# Side-chain changes in a minibinder against a Pseudomonas ArsR family regulator

A tryptophan on a helix of the target, an ArsR family transcriptional regulator from Pseudomonas, lay between two helices of an 84-residue minibinder. All structures and binding effects described here were inferred by computation, and none was observed experimentally.

Target sequence: MSTTTHKLAVPIQAHGDQLTELTLRRPTPQEIRNIKVFPYVLGEDNRPVAETEAASKYIAVCAGIPPSSVNQLDIFDLNTLVWMVIGFFLKPATKAPDSEAPSN

Starting binder: SNLFEGKTSEQVEAFVKNVTQGMIDAYEYNKNNPMMRKIFREIAEIVLSQLKMARDAFKDKDKELVKKIEEAMGIVEKIIEALQ

This is the structural model for those sequences.
């Protein structure tokens, strides 16, 4: 299983708990189909778009937090998490898990 | 303003390492895929812009971090050139 952990510069609240870090897993094919777009649709100016709707949806599913918690992220944390999500789409998992889920 | 203002050197170094390794890995995996070339180059150019912002934010604050950022910039610049 390929996951990545990011220590938040500014804590957020999720389900009544304060989180100081997020661990992101790769999105599932079904989650990608539900979101319908890739997370690297960026703005047209020369500045990075820190608040893309698609990337926020990916952050929520990959970190296992509600969208309202994603809205609490400091822009530095959001920017870092966007790059982590984009990275999942630019390369495969680095290794296969030792055991697969039952043959779907 | 600048995404890196008010952040610690440790936080910025973690960001720099994260995005740079991500670009290296993605380049190695996608370098022979002509369909991804333009999109990946555009992404790499945005990463380079953020690295420049981080360097500028720390140029008078942490010379060791600036050196690491400039090394990361060099790596990303080479990736952009390779994706031309």
């Amino acid at each position: 299983m390929s996951t990545t952990t990011h220590k938040l510069a500014v804590p957020i609240q999720a389900h009544g708990d304060q989180l100081t870090e997020l661990t992101l897993r790769r999105p599932t094919p079904q989650e990608i189909r539900n979101i319908k777009v890739f997370p690297y649709v960026l703005g047209e100016d020369n500045r990075p778009v820190a608040e893309t709707e698609a990337a926020s949806k990916y952050i929520a599913v990959c970190a296992g937090i509600p969208p309202s918690s994603v809205n609490q992220l400091d822009i530095f944390d959001l920017n870092t998490l966007v790059w982590m999500v984009i990275g999942f789409f630019l390369k495969p998992a680095t290794k296969a898990p030792d055991s697969e889920a039952p043959s779907n | 303003s600048n995404l890196f203002e008010g952040k610690t050197s440790e936080q910025v170094e973690a960001f720099v390492k994260n995005v740079t390794q991500g670009m290296i890995d993605a380049y190695e995996y996608n370098k022979n895929n002509p369909m991804m070339r333009k999109i990946f180059r555009e992404i790499a150019e945005i990463v380079l812009s953020q690295l420049k912002m981080a360097r500028d934010a720390f140029k008078d604050k942490d010379k060791e971090l600036v050196k690491k950022i400039e090394e990361a910039m060099g790596i990303v610049e080479k990736i952009i050139e390779a994706l031309q």

Each candidate was made from the running best, initially the starting binder, and compared with it. Changes always refer to binder residues.

## The first helix and the N-terminal loop

The candidate p.Phe15Tyr/p.Asp25Asn was predicted to bind more weakly. Binder Phe15 had rested against target Phe76 and Trp83, and binder Asp25 against target Lys91. The added hydroxyl may have suited its aromatic neighbours poorly, but no reliable pose emerged.

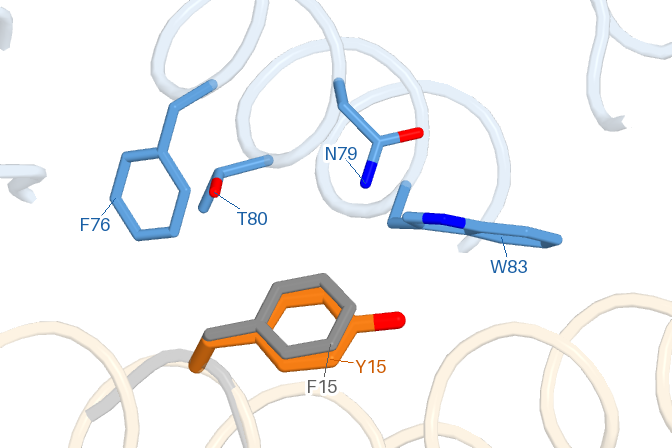
The change p.Phe15Tyr, laid onto the earlier pose, with the old side chain gray, the new one orange and target Phe76, Asn79, Thr80 and Trp83 blue. Throughout, dashed lines are the polar contacts of just the one model drawn; the discussion ignores those that don't recur across predictions.

With p.Leu3Met/p.Asp25Asn, binding was less likely, by the model. Binder Leu3 had touched target Ile75 and Asn79, and the candidate could not be placed with confidence. Both candidates so far shared p.Asp25Asn, whose own effect was unresolved.

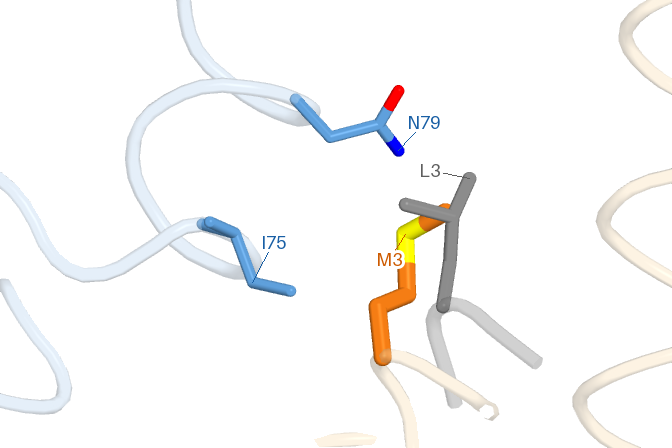
The change p.Leu3Met beside target Ile75 and Asn79.

The change p.Gly22Ile greatly improved the modelled interface and was carried forward. Glycine had made no steady contact, whereas isoleucine reached target Trp83, probably filling a space beside the indole ring. Binder Phe15 also gained contact with target Thr80.

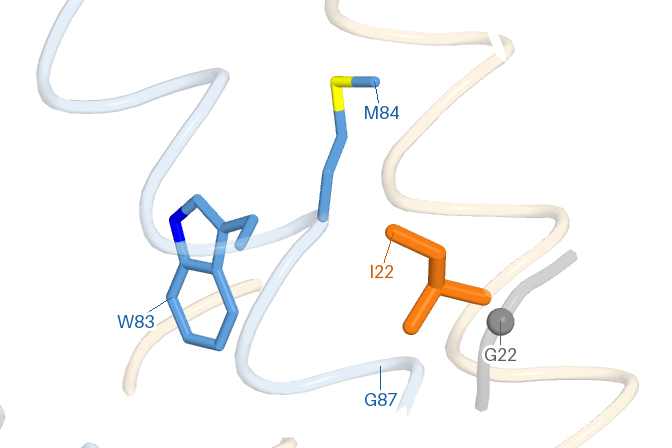
The change p.Gly22Ile with target Trp83, Met84 and Gly87.

Predicted binding was far weaker after p.Ala26Tyr. Both side chains touched target Leu90, and binder Asp25 gained a salt bridge to target Lys91, so the contacts did not explain the decline. The ring may have been too bulky.

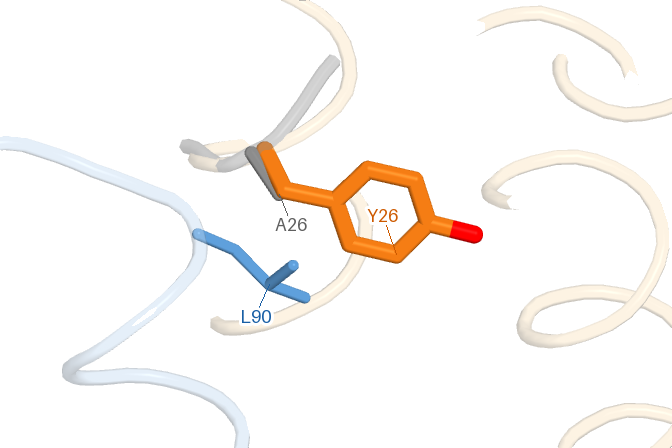
The change p.Ala26Tyr beside target Leu90.

The candidate p.Leu3Ile/p.Glu42Gly was predicted to bind more tightly and became the running best. Isoleucine kept the loop's contacts with target Ile75 and Asn79 but not Phe76. In the second helix, glutamate had lain against target Arg47 and Pro48, while glycine only grazed Pro48. Neither change could be credited alone.

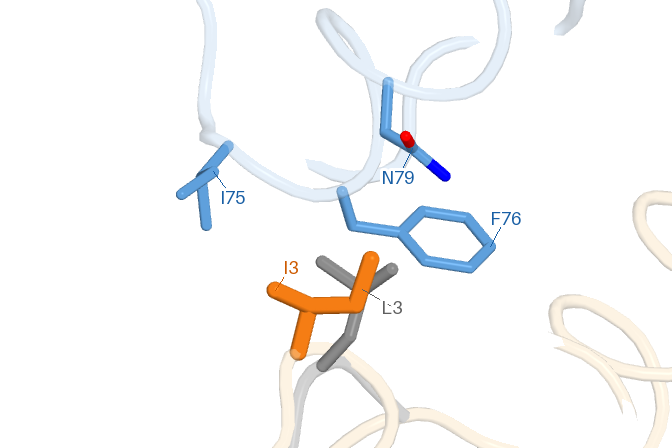
The change p.Leu3Ile with target Ile75, Phe76 and Asn79.

## Contacts around target Phe76 and Lys91

By the model, p.Lys7Asn/p.Gln11Trp made binding far less likely. Binder Lys7 had formed a salt bridge with target Asp74, and both replaced residues had touched target Phe76. Tryptophan may have crowded this edge, although there was no dependable pose to confirm it.

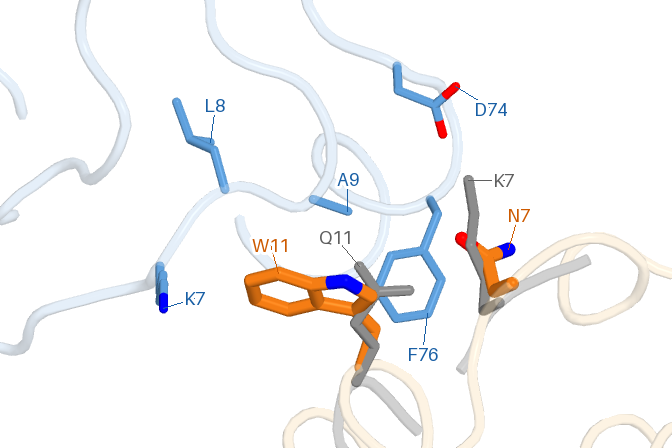
The changes p.Lys7Asn/p.Gln11Trp with target Lys7, Leu8, Ala9, Asp74 and Phe76.

The pair p.Lys7Pro/p.Tyr29Glu left predicted binding about the same and was not kept. Proline retained contact with target Phe76, and glutamate, like tyrosine, lay against target Lys91 and Pro92. The lost salt bridge to target Asp74 seemed dispensable, or was offset by one gained between binder Asp25 and target Lys91.

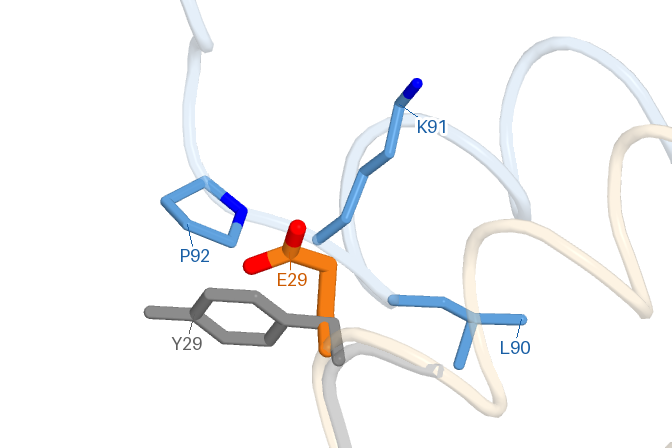
The change p.Tyr29Glu with target Leu90, Lys91 and Pro92.

The modelled interface deteriorated with p.Tyr29Ile/p.Met36Val. Isoleucine still met target Lys91 and Pro92, and binder Asp25 again gained its salt bridge, while valine lost methionine's marginal contact with target Leu90. These differences offered no clear explanation.

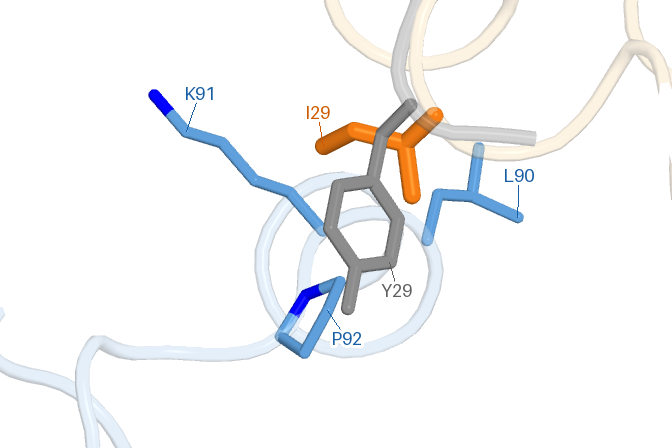
The change p.Tyr29Ile with target Leu90, Lys91 and Pro92.

Far weaker binding was predicted for p.Phe15Asn/p.Ala26Arg, which could not be reliably positioned. Binder Phe15 had contacted target Phe76, Thr80 and Trp83, and binder Ala26 target Leu90. Both changes put polar groups at largely nonpolar contacts, so either could have been responsible.

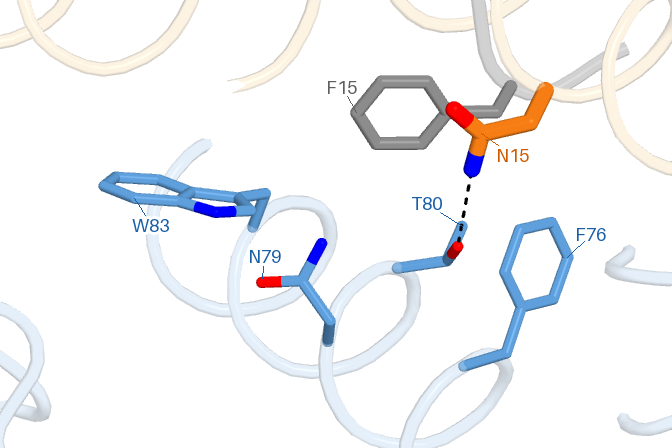
The change p.Phe15Asn with target Phe76, Asn79, Thr80 and Trp83.

The candidate p.Gln11Tyr was less likely to bind, by the model. Tyrosine kept glutamine's contacts with target Ala9 and Phe76 and added target Lys7 and Leu8. Despite its wider reach, a large ring seemed poorly suited to this edge.

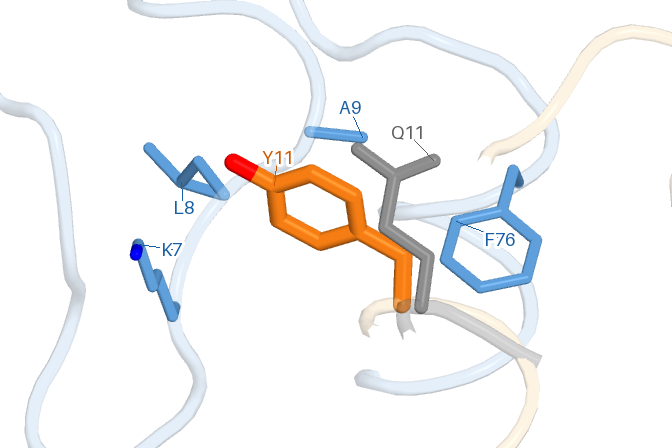
The change p.Gln11Tyr with target Lys7, Leu8, Ala9 and Phe76.

With p.Phe15Gln, the modelled interface deteriorated sharply. Glutamine touched target Phe76 and Thr80 and hydrogen-bonded to Asn79 and Thr80, but no longer reached Trp83. The new polar bonds apparently could not replace the burial of an aromatic ring.

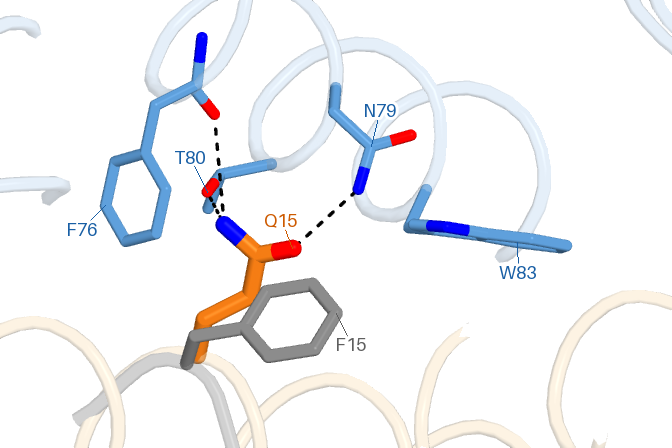
The change p.Phe15Gln with target Phe76, Asn79, Thr80 and Trp83.

Predicted binding was essentially unchanged by p.Tyr29Glu/p.Asp56Lys, and the running best stood. Glutamate again preserved the contacts with target Lys91 and Pro92, suggesting that no ring was needed there. Binder position 56 had no steady contact with either charge.

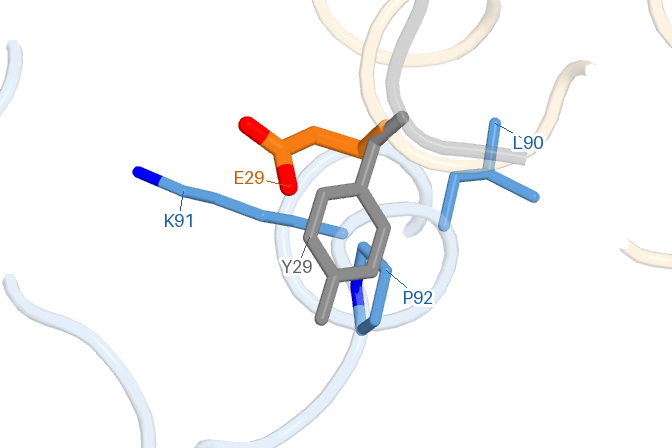
The change p.Tyr29Glu beside target Leu90, Lys91 and Pro92.

The model rated p.Ile3Arg/p.Tyr29Ile far less likely to bind and gave it no trustworthy pose. Binder Ile3 had rested on target Ile75 and Asn79, where a long, charged side chain plausibly fitted badly. Replacing binder Tyr29, beside target Lys91 and Pro92, may also have contributed.

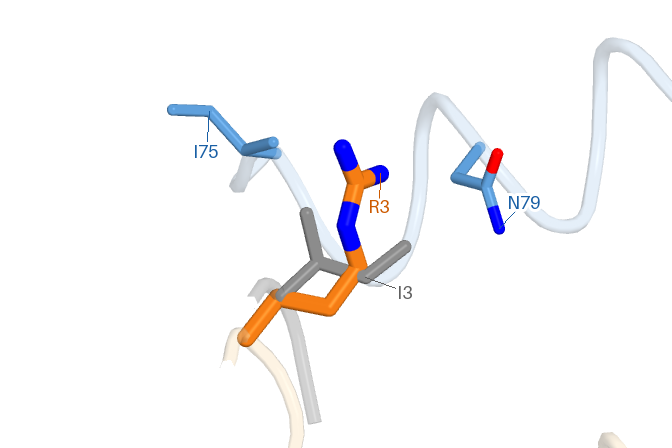
The change p.Ile3Arg beside target Ile75 and Asn79.

## The helical faces around target Trp83

The candidate p.Lys38Arg/p.Val47Arg was predicted to bind far more weakly, and its placement was uncertain. Binder Lys38 had only brushed target Asn46, whereas binder Val47 had sat against target Trp83. Added bulk and charge beside the indole seemed the likelier cause.

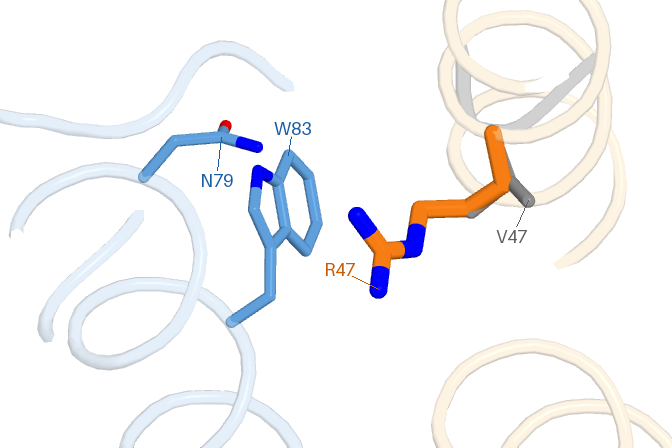
The change p.Val47Arg with target Asn79 and Trp83.

After p.Val19Phe, the modelled interface deteriorated severely. Phenylalanine kept valine's contact with target Trp83 and added Thr80, but binder Phe15, Ile22 and Val47 all lost contact with that tryptophan. The larger side chain appeared to displace its neighbours.

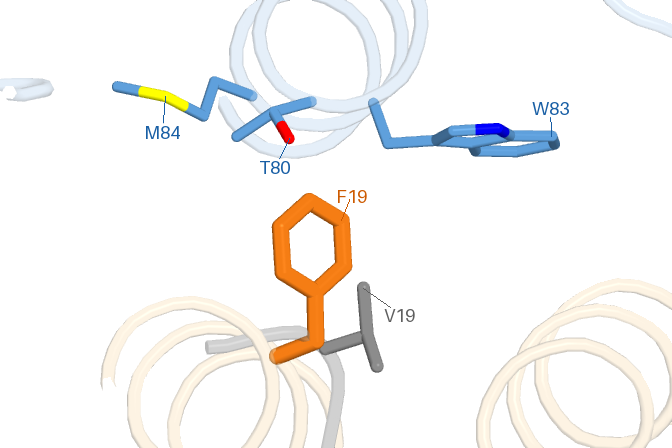
The change p.Val19Phe with target Thr80, Trp83 and Met84.

For p.Ile22Pro/p.Glu45Leu, binding was much less likely, by the model. Binder positions 22 and 15 both lost contact with target Trp83, and leucine could not keep glutamate's salt bridge to target Arg47. Proline may also have distorted the first helix.

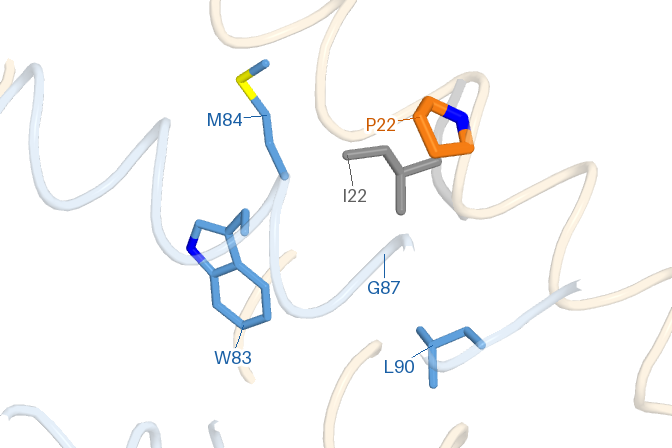
The change p.Ile22Pro with target Trp83, Met84, Gly87 and Leu90.

Tighter binding was predicted for p.Ile43Phe, which was carried forward. The ring kept isoleucine's contacts with target Pro48, Trp83 and Leu90 and added Tyr40 and Ile86, suggesting a roomy hydrophobic pocket. Binder Met23 gained packing against target Trp83, while binder Phe15 and Gln50 lost theirs.

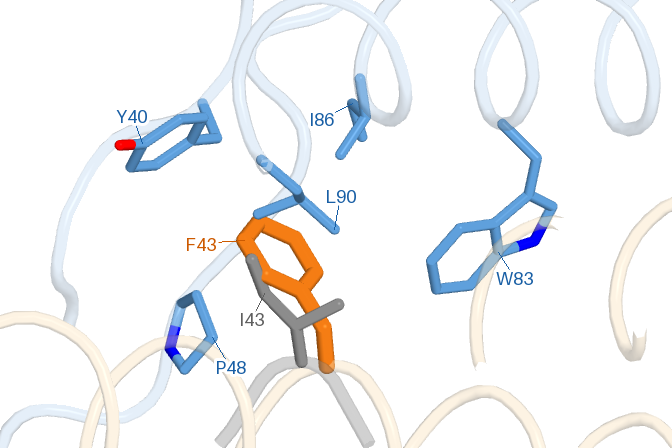
The change p.Ile43Phe with target Tyr40, Pro48, Trp83, Ile86 and Leu90.

## The rim near target Arg47, Ala9 and Lys91

The modelled interface improved with p.Phe40Val/p.Glu45Lys, and both changes were kept. Valine gave up phenylalanine's contact with target Leu90, and lysine lost glutamate's salt bridge to target Arg47. Binder Gln50 regained packing against target Trp83 as binder Met23 lost it. The contacts did not readily account for the gain.

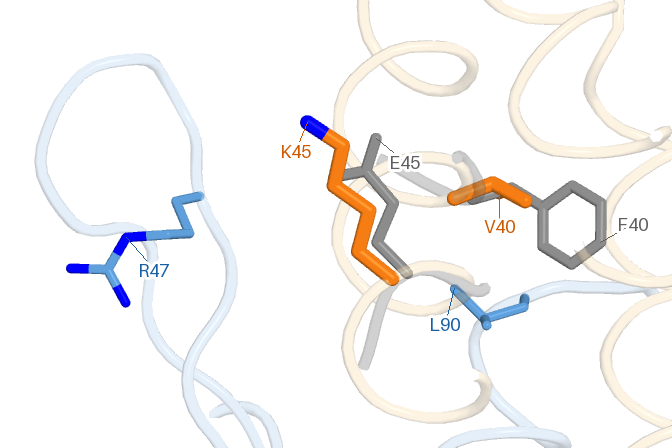
The changes p.Phe40Val/p.Glu45Lys with target Arg47 and Leu90.

The candidate p.Gln11Ile/p.Asp25Gly was about as likely to bind, by the model, and was not adopted. Isoleucine stayed against target Phe76 and exchanged target Ala9 for target Lys7. Glycine lost aspartate's salt bridge to target Lys91, perhaps offset by a new one between binder Glu10 and target Lys7.

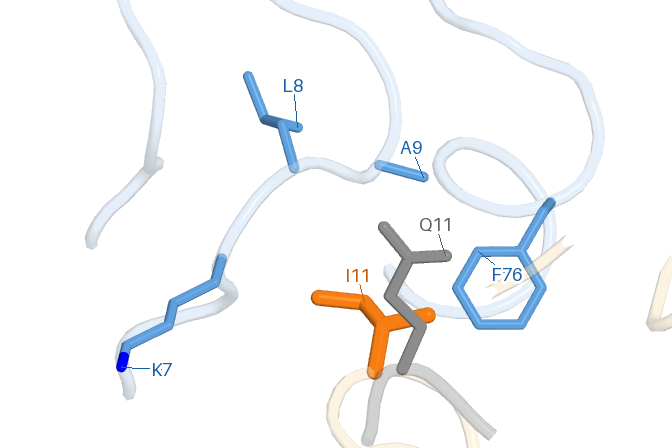
The change p.Gln11Ile with target Lys7, Leu8, Ala9 and Phe76.

## The whole interface

The best design overall carried p.Leu3Ile/p.Gly22Ile/p.Phe40Val/p.Glu42Gly/p.Ile43Phe/p.Glu45Lys. It had a confidently modelled interface and was predicted to bind far more tightly than the starting binder.

Final binder: SNIFEGKTSEQVEAFVKNVTQIMIDAYEYNKNNPMMRKIVRGFAKIVLSQLKMARDAFKDKDKELVKKIEEAMGIVEKIIEALQ

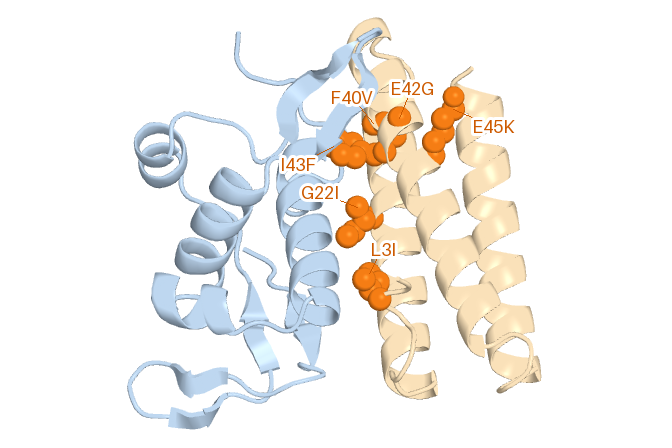
The final complex, with the target pale blue, the binder pale orange and the side chains that differ from the start as orange spheres.

The predictions favored a closely fitted hydrophobic surround for target Trp83, supplied by binder Val19, Ile22, Phe43, Ile46 and Val47, with binder Gln50 hydrogen-bonding to target Asn79 and Trp83. On the flanks, they favored phenylalanine at binder position 15 against target Phe76, a small residue at binder position 26 against target Leu90 and, less certainly, isoleucine at binder position 3 against target Ile75. Individual salt bridges at the rim appeared expendable.

In the binder, the predictions disfavored aromatic rings at positions 11, 19 and 26 and polar replacements for Phe15. On the evidence of paired changes only, they also argued against arginine at positions 3 and 47, proline at 22 and isoleucine at 29. Added bulk was favored where there seemed to be nonpolar space to fill, as at positions 22 and 43.